The target is a response regulator from Aliiroseovarius, and the sequence shown may be one domain of it: MVTVVYVDDETVICDEVRDALSYLPCNAHVFDDSHDCWEFLEKCDGKVDVLIADLMMPKLNGAELIQLCLASFGGSIKYVLISGRMETGESIRRILPNLDRVMSKPIKTAEFAKIVEAAS
The starting binder is a nanobody, numbered sequentially along its chain: QVQLVESGGGLVQAGGSLRLSCAASGFTFNIQVAGWYRQAPGKEREFVAAIIWLSGSTYYADSVKGRFTISRDNAKNTVYLQMNSLKPEDTAVYYCAVYAVDRRNPRISYHYWGQGTQVTVSS

Computed backbone of the complex, before any changes:
Amino acid sequence: MVTVVYVDDETVICDEVRDALSYLPCNAHVFDDSHDCWEFLEKCDGKVDVLIADLMMPKLNGAELIQLCLASFGGSIKYVLISGRMETGESIRRILPNLDRVMSKPIKTAEFAKIVEAAS
Amino acid sequence: QVQLVESGGGLVQAGGSLRLSCAASGFTFNIQVAGWYRQAPGKEREFVAAIIWLSGSTYYADSVKGRFTISRDNAKNTVYLQMNSLKPEDTAVYYCAVYAVDRRNPRISYHYWGQGTQVTVSS
């Protein structure tokens, strides 16, 4: 079963995402703090299938979290970056070329289903 | 071909300091992230510190925060770990790791680990 990690500092969005992922065939872990997300990933040695991270988070932003994961766990995780503006996300793809996908908010349930299916 | 050479390990008394270095050699890459990891005998490898090469942003495990400082020298492709106020529980083999991309084709990535350097902290 696919293990999906989602992180976004907006708690309301995390609640919505947790609910949306509950309809999909995945083990979902949703965090509203990027440090909590990193601690989880460190403890499981990055043994997850997908990391979906919002770009704009305090302290450890989504691009930095993904870079830290790449350095720590290698390239086995599928990385999805979420940005409020598609142009900003695409600029980060030039610096971080191993992103599987860049998406804009709001993320629809159908998009989560595609992500889970591609990771299966 | 990327080579990582760690140095600076050794035996030190508790409360002491050591500075680890990791020199990355290879002529066709741009470092994206460099980090330090450690493994004590019978334990799993754990994260110590990392630096995002472009921005200089740094991240630390809670157990070393305030005592260890990661830094880099862009010109030398070298990452450092200044370890102060060392404790016996810091005893481990310390590994540096680098995530880098090819300078000409950034879709080609490199993820390399060093051979490790022993740090032993006695009481």
């Amino acid at each position: 079963m696919v293990t999906v990690v989602y992180v976004d500092d907006e708690t309301v969005i995390c609640d919505e995402v947790r609910d949306a992922l509950s309809y999909l065939p995945c083990n979902a872990h949703v965090f509203d703090d990027s440090h909590d997300c990193w601690e989880f990933l460190e403890k499981c040695d990055g043994k997850v299938d997908v990391l979906i991270a919002d770009l704009m988070m305090p302290k450890l932003n989504g691009a930095e979290l993904i870079q830290l994961c790449l350095a720590s766990f290698g390239g086995s995780i599928k990385y999805v970056l979420i940005s409020g503006r598609m142009e900003t996300g695409e600029s980060i793809r030039r610096i971080l070329p191993n992103l599987d996908r860049v998406m804009s908010k709001p993320i629809k349930t159908a998009e989560f289903a595609k992500i889970v299916e591609a990771a299966s | 071909q990327v080579q990582l050479v760690e140095s600076g390990g050794g035996l030190v008394q508790a409360g002491g300091s050591l500075r680890l270095s990791c020199a990355a050699s290879g002529f066709t890459f741009n470092i994206q992230v460099a980090g330090w990891y450690r493994q004590a005998p019978g334990k799993e490898r754990e994260f110590v510190a990392a630096i995002i090469w472009l921005s200089g942003s740094t991240y630390y495990a809670d157990s070393v925060k305030g005592r260890f400082t990661i830094s880099r020298d862009n010109a030398k492709n070298t990452v450092y770990l200044q370890m102060n106020s060392l404790k016996p529980e810091d005893t481990a083999v310390y590994y540096c790791a680098v995530y880098a991309v090819d300078r000409r084709n950034p879709r080609i990535s490199y993820h390399y680990w060093g051979q490790g350097t022993q740090v032993t902290v006695s009481s």
The structures and the outcomes told here are both computed, resting on a model's own judgement of the interface, and nothing was measured in a laboratory.

The first step made one replacement, Tyr99 to Asn, in CDR3, the longest of the nanobody's three binding loops. Within the binding region of the binder, it was predicted to disfavor binding to the target. Tyr99 had packed against the target's Leu70 and Ala71 and hydrogen-bonded to its Asn98. The model could not place Asn99 reliably, so its contacts are unknown. A likely reason is that asparagine is small and polar, and offers little nonpolar surface to Leu70 and Ala71. The starting design remained the working design.

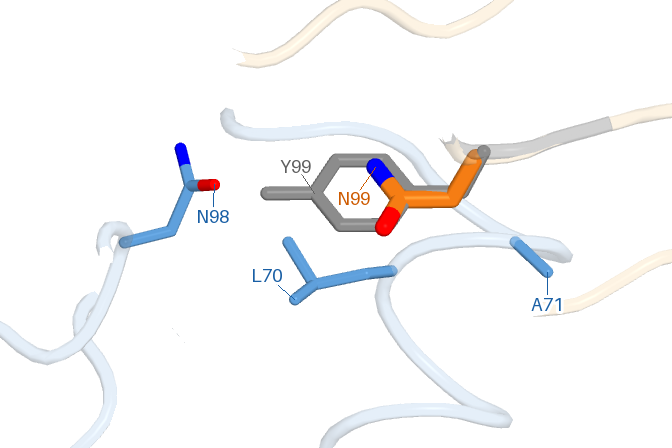
Tyr99 to Asn in the binder, with the old side chain in gray, the new one in orange and the target's Leu70, Ala71 and Asn98 in blue. These views use one predicted model apiece and draw its polar contacts as dashes; the text goes by what most predictions agree on, which may be fewer bonds.

The next step also fell in CDR3, with Pro106 to His. This replacement in the binder was predicted to leave binding to the target about as it was. Pro106 had only grazed the target's Pro97, and His106 made similarly light contact with Pro97 and Arg94. Elsewhere, the binder's Tyr99 gained packing against the target's Asn98. The small effect probably reflects how little this side chain touched the target in either form. The replacement was not carried forward.

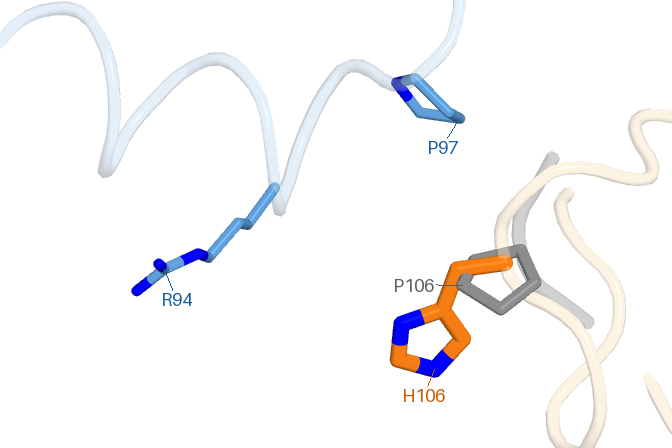
Pro106 to His in the binder, beside the target's Arg94 and Pro97.

The third step returned to position 99 with Tyr99 to Gln. As long as this replacement was included, the binder was predicted to underperform the working design. What stood to be lost was the same as before: packing on the target's Leu70 and Ala71, and the hydrogen bond to Asn98. No dependable position emerged for Gln99. Glutamine is longer than asparagine but still polar, which may suit the nonpolar Leu70 and Ala71 poorly. Tyr99 stayed.

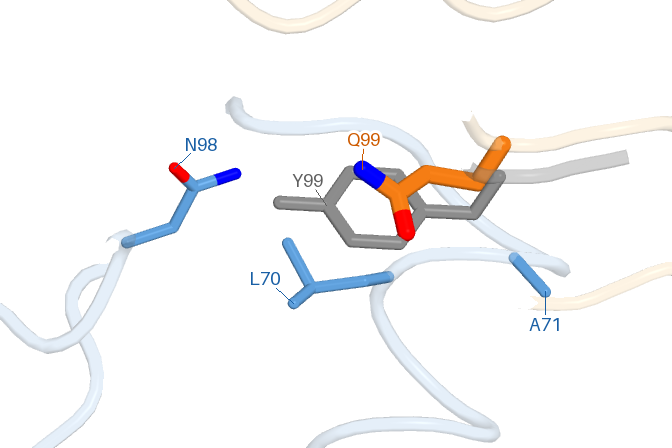
Tyr99 to Gln in the binder, near the target's Leu70, Ala71 and Asn98.

The fourth step combined three replacements: Val33 to Leu in CDR1, Tyr59 to Arg in CDR2 and Pro106 to Ala in CDR3. Together, within the binding region of the binder, they were predicted to disfavor binding strongly. Val33 had packed on the target's Gln67 and Ala71. Tyr59 had packed on Leu60, Glu64 and Leu68 and hydrogen-bonded to Glu64, while Pro106 had made only slight contact with Pro97. None of the new side chains could be placed with confidence. Arginine would give up the aromatic ring that lay against the two leucines, a possible contributor, but the set cannot show which replacement mattered. None was kept.

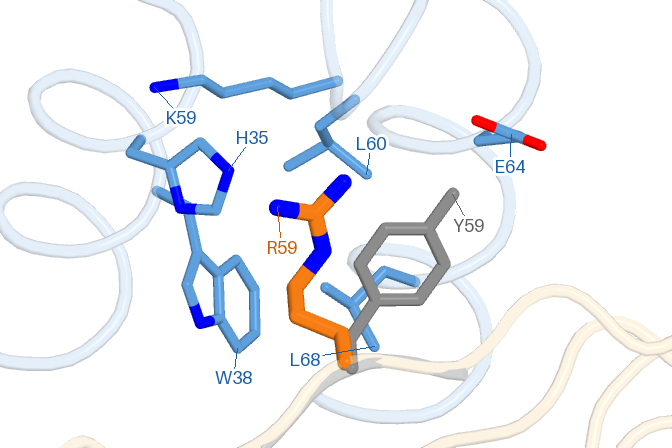
Tyr59 to Arg, laid onto the earlier design's pose, with the target's His35, Trp38, Lys59, Leu60, Glu64 and Leu68.

The fifth step tried position 59 alone, with Tyr59 to Asn. This CDR2 replacement in the binder was predicted to weaken binding to the target. Tyr59 still had its packing on the target's Leu60, Glu64 and Leu68 and its hydrogen bond to Glu64, whereas Asn59 had no trustworthy placement. Asparagine can form hydrogen bonds but has no ring to cover the leucines, which may explain the loss. The working design was unchanged.

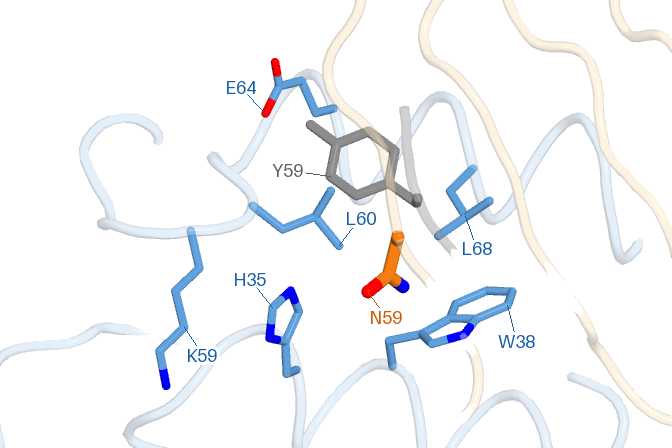
Tyr59 to Asn in the binder, with the target's His35, Trp38, Lys59, Leu60, Glu64 and Leu68.

The sixth step isolated Val33 to Leu in CDR1. As long as it was included, the binder was predicted to fall far below the working design. Val33 had packed against the target's Gln67 and Ala71, and the model was unsure where Leu33 would sit. Both side chains are nonpolar, so polarity is not the issue. Leucine is slightly larger, and the space here may be too tight for it. Val33 was retained.

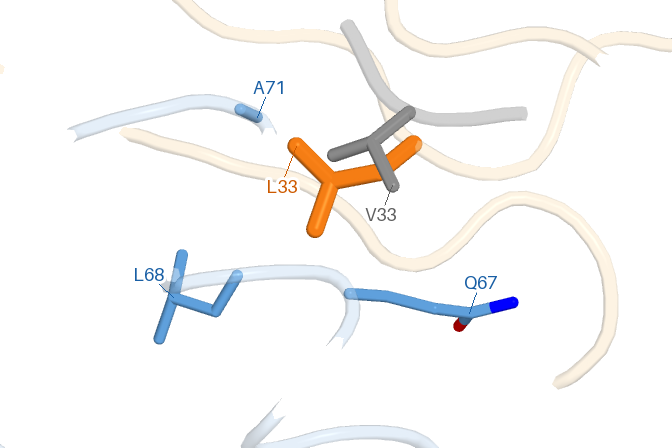
Val33 to Leu in the binder, facing the target's Gln67, Leu68 and Ala71.

The seventh step made three replacements in CDR3: Ile108 to Lys, Ser109 to Gly and His111 to Thr. Together, within the binding region of the binder, they were predicted to favor binding to the target. Ile108 had no steady contact, and Lys108 lightly touched the target's Pro97 and Asn98. Ser109 had just brushed Asn98, while Gly109 formed a hydrogen bond to it through its own backbone. His111 had packed on Ala71 with its side chain hydrogen-bonded to that residue's backbone; Thr111 kept the packing but bonded to the backbone of Leu70 instead. Tyr99 gained packing on Asn98, and Ser57 lost a hydrogen bond to Glu64. Glycine's lack of a side chain may have eased the loop's approach, though the gain belongs to the set. All three were carried forward.

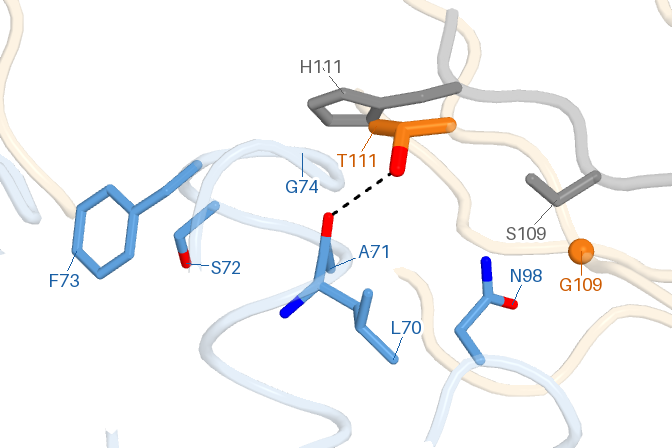
His111 to Thr and Ser109 to Gly in the binder, with the target's Leu70, Ala71, Ser72, Phe73, Gly74 and Asn98.

From this new working design, the eighth step combined Val33 to Leu in CDR1 with Ile52 to Glu and Tyr59 to Met in CDR2. This trio in the binder was predicted to weaken binding to the target strongly. Val33 had packed on the target's Gln67 and Ala71, Ile52 on Gln67, and Tyr59 on Leu60 with a hydrogen bond to Glu64. The replacements had no reliable placement. Glu52 would bring a negative charge to the same side as the target's Glu64, a plausible source of repulsion, but the three effects cannot be separated. The trio was dropped.

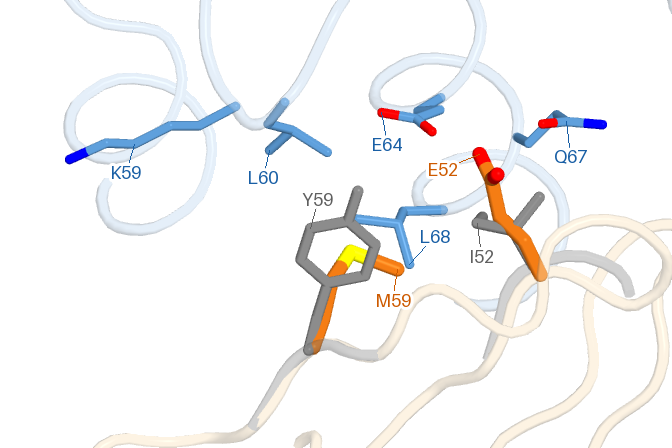
Tyr59 to Met and Ile52 to Glu, laid onto the earlier design's pose, with the target's Lys59, Leu60, Glu64, Gln67 and Leu68.

The ninth step changed only Ile52 to His in CDR2. As long as it was included, the binder was predicted to underperform the working design by a wide margin. Ile52 had packed on the target's Gln67, and His52 could not be positioned confidently. Histidine is more polar than isoleucine, and this spot may favor a nonpolar side chain. Ile52 stayed.

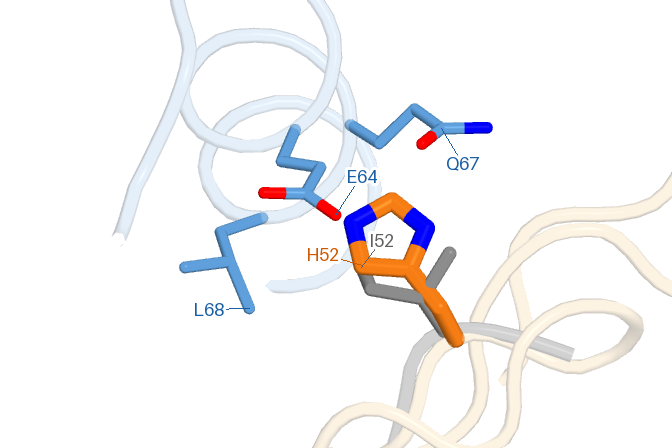
Ile52 to His, laid onto the earlier design's pose, with the target's Glu64, Gln67 and Leu68.

The tenth step joined Tyr59 to Arg in CDR2 with Tyr99 to Val and Thr111 to Lys in CDR3. Together, within the binding region of the binder, they were predicted to disfavor binding strongly. Tyr59 had packed on the target's Leu60 and hydrogen-bonded to Glu64. Tyr99 had packed on Leu70, Ala71, Leu96 and Asn98, with a hydrogen bond to Asn98, and Thr111 had packed on Ala71 while bonding to the backbone of Leu70. The new contacts are unknown. A charged lysine against Ala71 is one possible problem, but no single replacement can be blamed. All three were set aside.

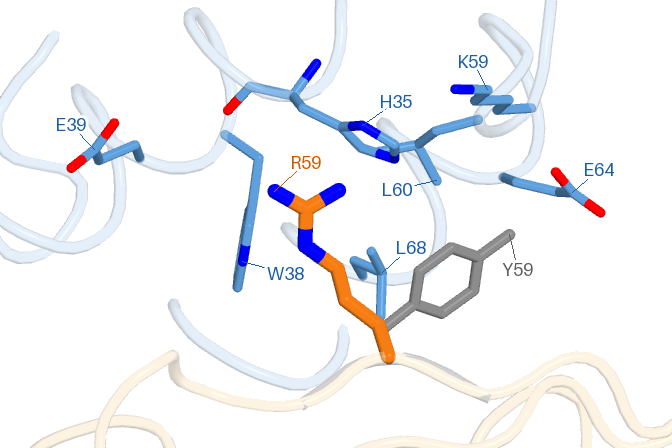
Tyr59 to Arg, laid onto the earlier design's pose, with the target's His35, Trp38, Glu39, Lys59, Leu60, Glu64 and Leu68.

The eleventh step made one CDR3 replacement, Tyr99 to Leu. In the binder, it was predicted to strengthen binding to the target. Leu99 kept the packing on the target's Leu70 and Ala71 but gave up contact with Leu96 and Asn98, including the hydrogen bond. Elsewhere, the binder's Gln32 gained packing on Pro97, and Arg107 formed a backbone-to-backbone hydrogen bond with Asn98, although it also came near the like-charged Arg93. Leucine's wholly nonpolar side chain may simply suit Leu70 and Ala71. Leu99 joined the working design.

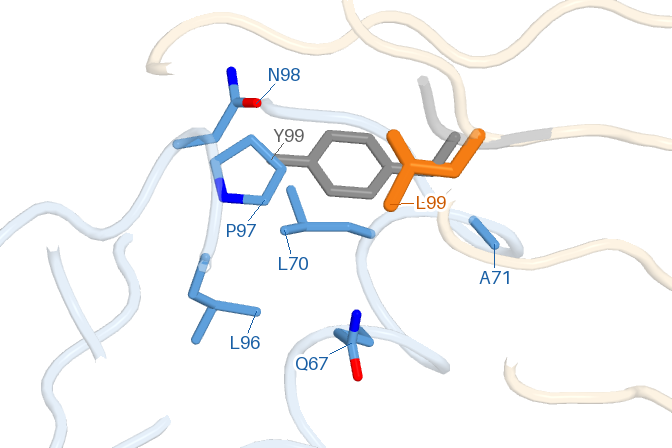
Tyr99 to Leu in the binder, with the target's Gln67, Leu70, Ala71, Leu96, Pro97 and Asn98.

The twelfth step combined Ala50 to Asp and Ser55 to Tyr in CDR2 with Lys108 to Gly in CDR3. As long as the three were included, the binder was predicted to fall far short of the working design. The old residues had all made light contacts: Ala50 with the target's Leu68, Ser55 with Glu64, and Lys108 with Pro97 and Asn98. The model offered no firm placement for the new ones. Aspartate would put a charge beside nonpolar Leu68, which may have hurt, but the contributions remain tangled. Nothing was carried forward.

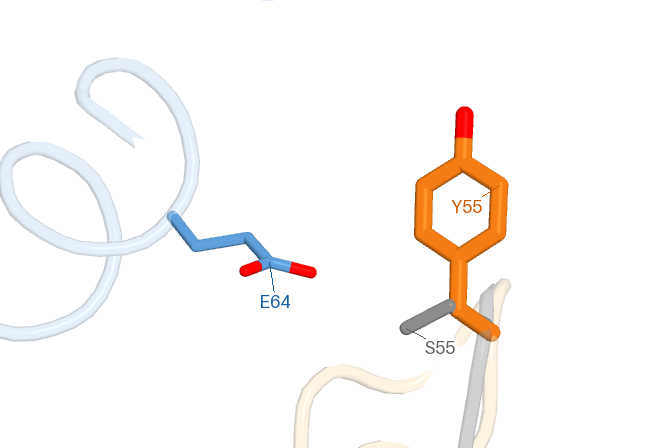
Ser55 to Tyr, laid onto the earlier design's pose, beside the target's Glu64.

The thirteenth step tried Val33 to Leu in CDR1 again, now alongside the altered CDR3. Within the binding region of the binder, it was predicted to disfavor binding strongly. Val33 was still packed on the target's Gln67 and Ala71, and Leu33 again had no settled position. The extra bulk of leucine remains a reasonable suspect, since the changes in CDR3 had not made it acceptable. Val33 stayed.

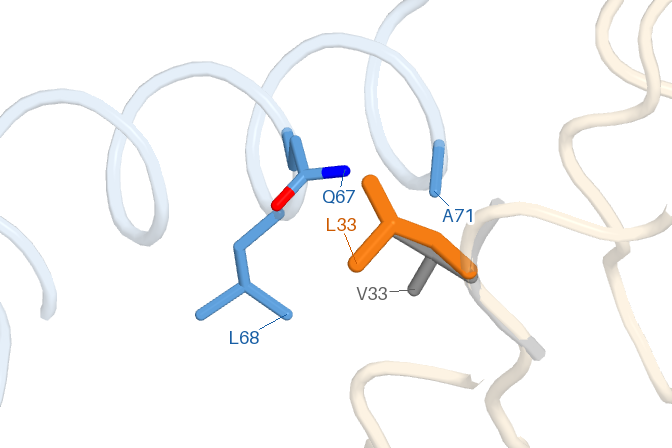
Val33 to Leu, laid onto the earlier design's pose, with the target's Gln67, Leu68 and Ala71.

The fourteenth step changed three CDR3 residues: Pro106 to Val, Lys108 to Gln and Thr111 to Tyr. This set in the binder was predicted to weaken binding to the target strongly. Pro106 had lightly touched the target's Pro97, and Lys108 both Pro97 and Asn98. Thr111 had done more, packing on Ala71 while its side chain hydrogen-bonded to the backbone of Leu70 and Ala71. No new contacts could be assigned. Tyrosine is much larger than threonine and may not fit there, though the set does not isolate it. The working design kept its CDR3.

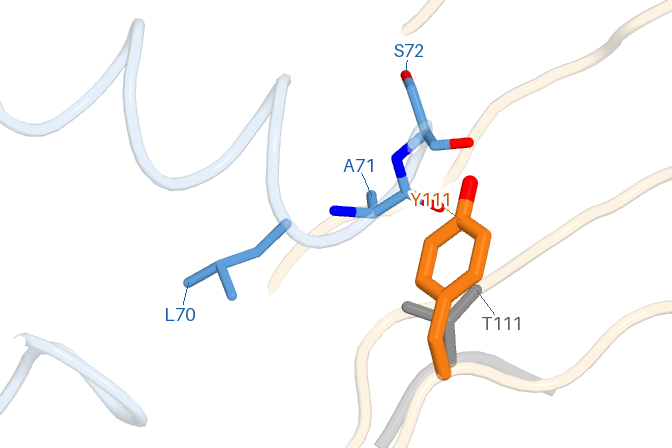
Thr111 to Tyr, laid onto the earlier design's pose, with the target's Leu70, Ala71 and Ser72.

The fifteenth step replaced Ile52 with Phe in CDR2. As long as Ile52 to Phe was included, the binder was predicted to outbind the working design by a wide margin. Ile52 had packed only on the target's Gln67, whereas Phe52 packed on Leu60, Glu64, Gln67 and Leu68. Nearby, Tyr59 exchanged its hydrogen bond to Glu64 for one to His35 and gained packing on Trp38, and Asp62 also hydrogen-bonded to His35. Val33 lost its contact with Ala71, and Phe47 its packing on Glu42. The larger, nonpolar ring probably covers more of the surface around the two leucines. Phe52 was carried forward.

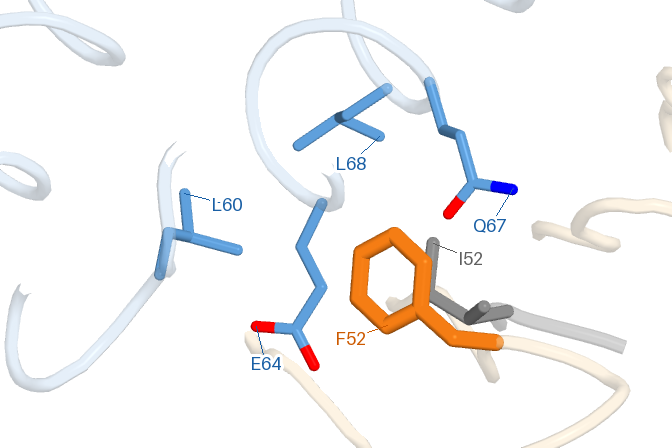
Ile52 to Phe in the binder, with the target's Leu60, Glu64, Gln67 and Leu68.

The sixteenth step combined Phe52 to Gln in CDR2 with Pro106 to Asp and Arg107 to Lys in CDR3. Together, within the binding region of the binder, they were predicted to disfavor binding strongly. Phe52 had its broad packing on the target's Leu60, Glu64, Gln67 and Leu68. Pro106 had skimmed Pro97, and Arg107 had its backbone hydrogen bond with Asn98 despite sitting near Arg93. The new side chains had no dependable placement. Losing the nonpolar ring at 52 may account for part of the drop, but the share of each replacement is unknown. Phe52, Pro106 and Arg107 stayed.

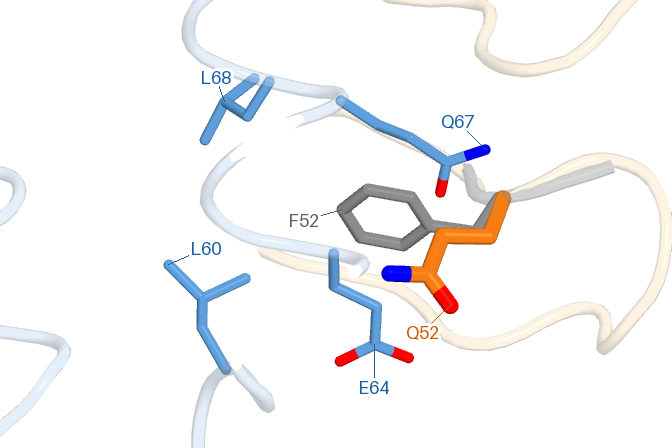
Phe52 to Gln, laid onto the earlier design's pose, with the target's Leu60, Glu64, Gln67 and Leu68.

The seventeenth step joined Ser57 to Lys and Tyr59 to Phe in CDR2 with Arg107 to Asp in CDR3. This combination in the binder was predicted to weaken binding to the target strongly. On charge alone, Lys57 near the target's Glu64 and Asp107 near its Arg93 might have looked helpful. Tyr59, however, had hydrogen-bonded to His35 and packed on His35, Trp38, Leu60 and Leu68. Phenylalanine keeps the ring but lacks the hydroxyl, a possible cost. With the new contacts unresolved, the result cannot be pinned on one position. None of the three was adopted.

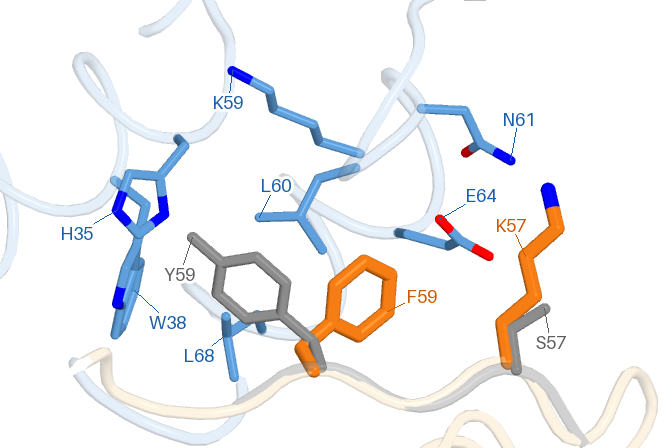
Tyr59 to Phe and Ser57 to Lys, laid onto the earlier design's pose, with the target's His35, Trp38, Lys59, Leu60, Asn61, Glu64 and Leu68.

The eighteenth step changed Phe52 to Lys in CDR2. As long as it was included, the binder was predicted to underperform the working design by a large margin. Phe52 had packed on the target's Leu60, Glu64, Gln67 and Leu68, and Lys52 had no clear position. Glu64 might have attracted a positive charge, but lysine cannot replace the ring's nonpolar cover over the leucines, which probably mattered more. Phe52 stayed.

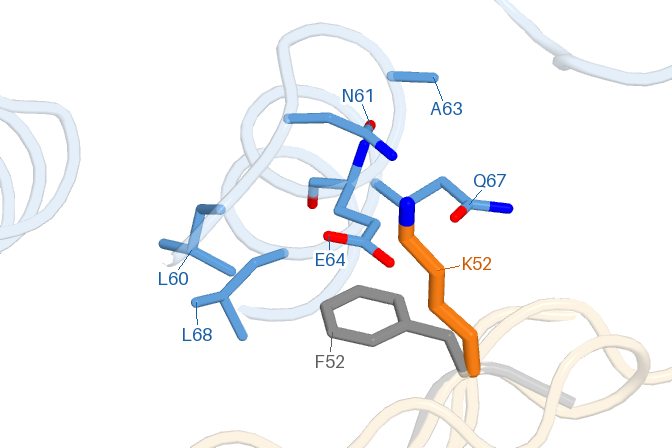
Phe52 to Lys, laid onto the earlier design's pose, with the target's Leu60, Asn61, Ala63, Glu64, Gln67 and Leu68.

The best design overall was therefore the one carrying Ile52 to Phe, Tyr99 to Leu, Ile108 to Lys, Ser109 to Gly and His111 to Thr, predicted to bind far better than the start: QVQLVESGGGLVQAGGSLRLSCAASGFTFNIQVAGWYRQAPGKEREFVAAIFWLSGSTYYADSVKGRFTISRDNAKNTVYLQMNSLKPEDTAVYYCAVLAVDRRNPRKGYTYWGQGTQVTVSS

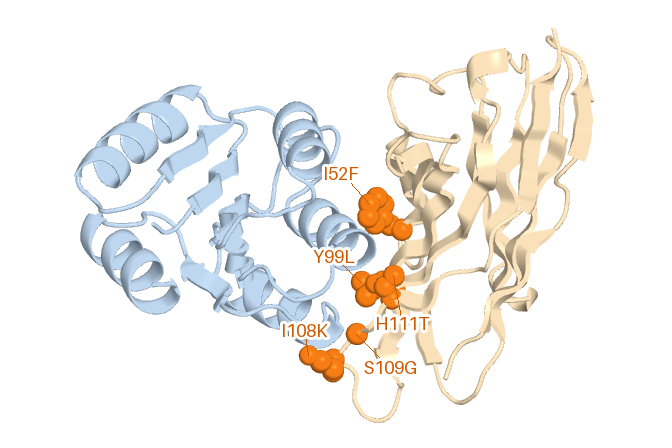
The whole final complex, with the target in pale blue, the binder in pale orange and the side chains that differ from the start as orange spheres.

Taken together, the predictions favor a binder that covers the target's nonpolar patch and meets the polar groups around it. Position 52 calls for a large, nonpolar aromatic side chain over Leu60 and Leu68: Phe was favored over Ile, His and Lys each failed alone, and Glu and Gln failed in company. Position 99 favors a nonpolar side chain against Leu70 and Ala71. Leu surpassed Tyr there, while Asn and Gln fell short in the starting design; Val failed only within a group, so it remains unjudged.

Position 33 favors Val, since Leu was strongly disfavored even alone. Position 59 favors Tyr, which pairs a ring with a hydroxyl near His35, Trp38 and the leucines. Asn failed there alone, whereas Arg, Met and Phe were tried only in groups. At 111, a small side chain that can hydrogen-bond to the backbone of Leu70 and Ala71 seems suitable, but Thr arrived together with Lys108 and Gly109, and Lys and Tyr failed there only in mixed sets.

Several supporting contacts were never varied: Gln32 with Gln67, Pro97 and the backbone of Ile95; Tyr37 with Ser72; Phe47 with Trp38 and Leu68; and Val101 with Pro97. They are sensible to keep, though untested. The clearest things to avoid are polar or charged side chains at 52, small polar ones at 59 and 99, and extra bulk at 33. The like-charged pairs, the binder's Asp62 with Glu39 and its Arg107 with Arg93, look unfavorable on paper, but no step tested either alone.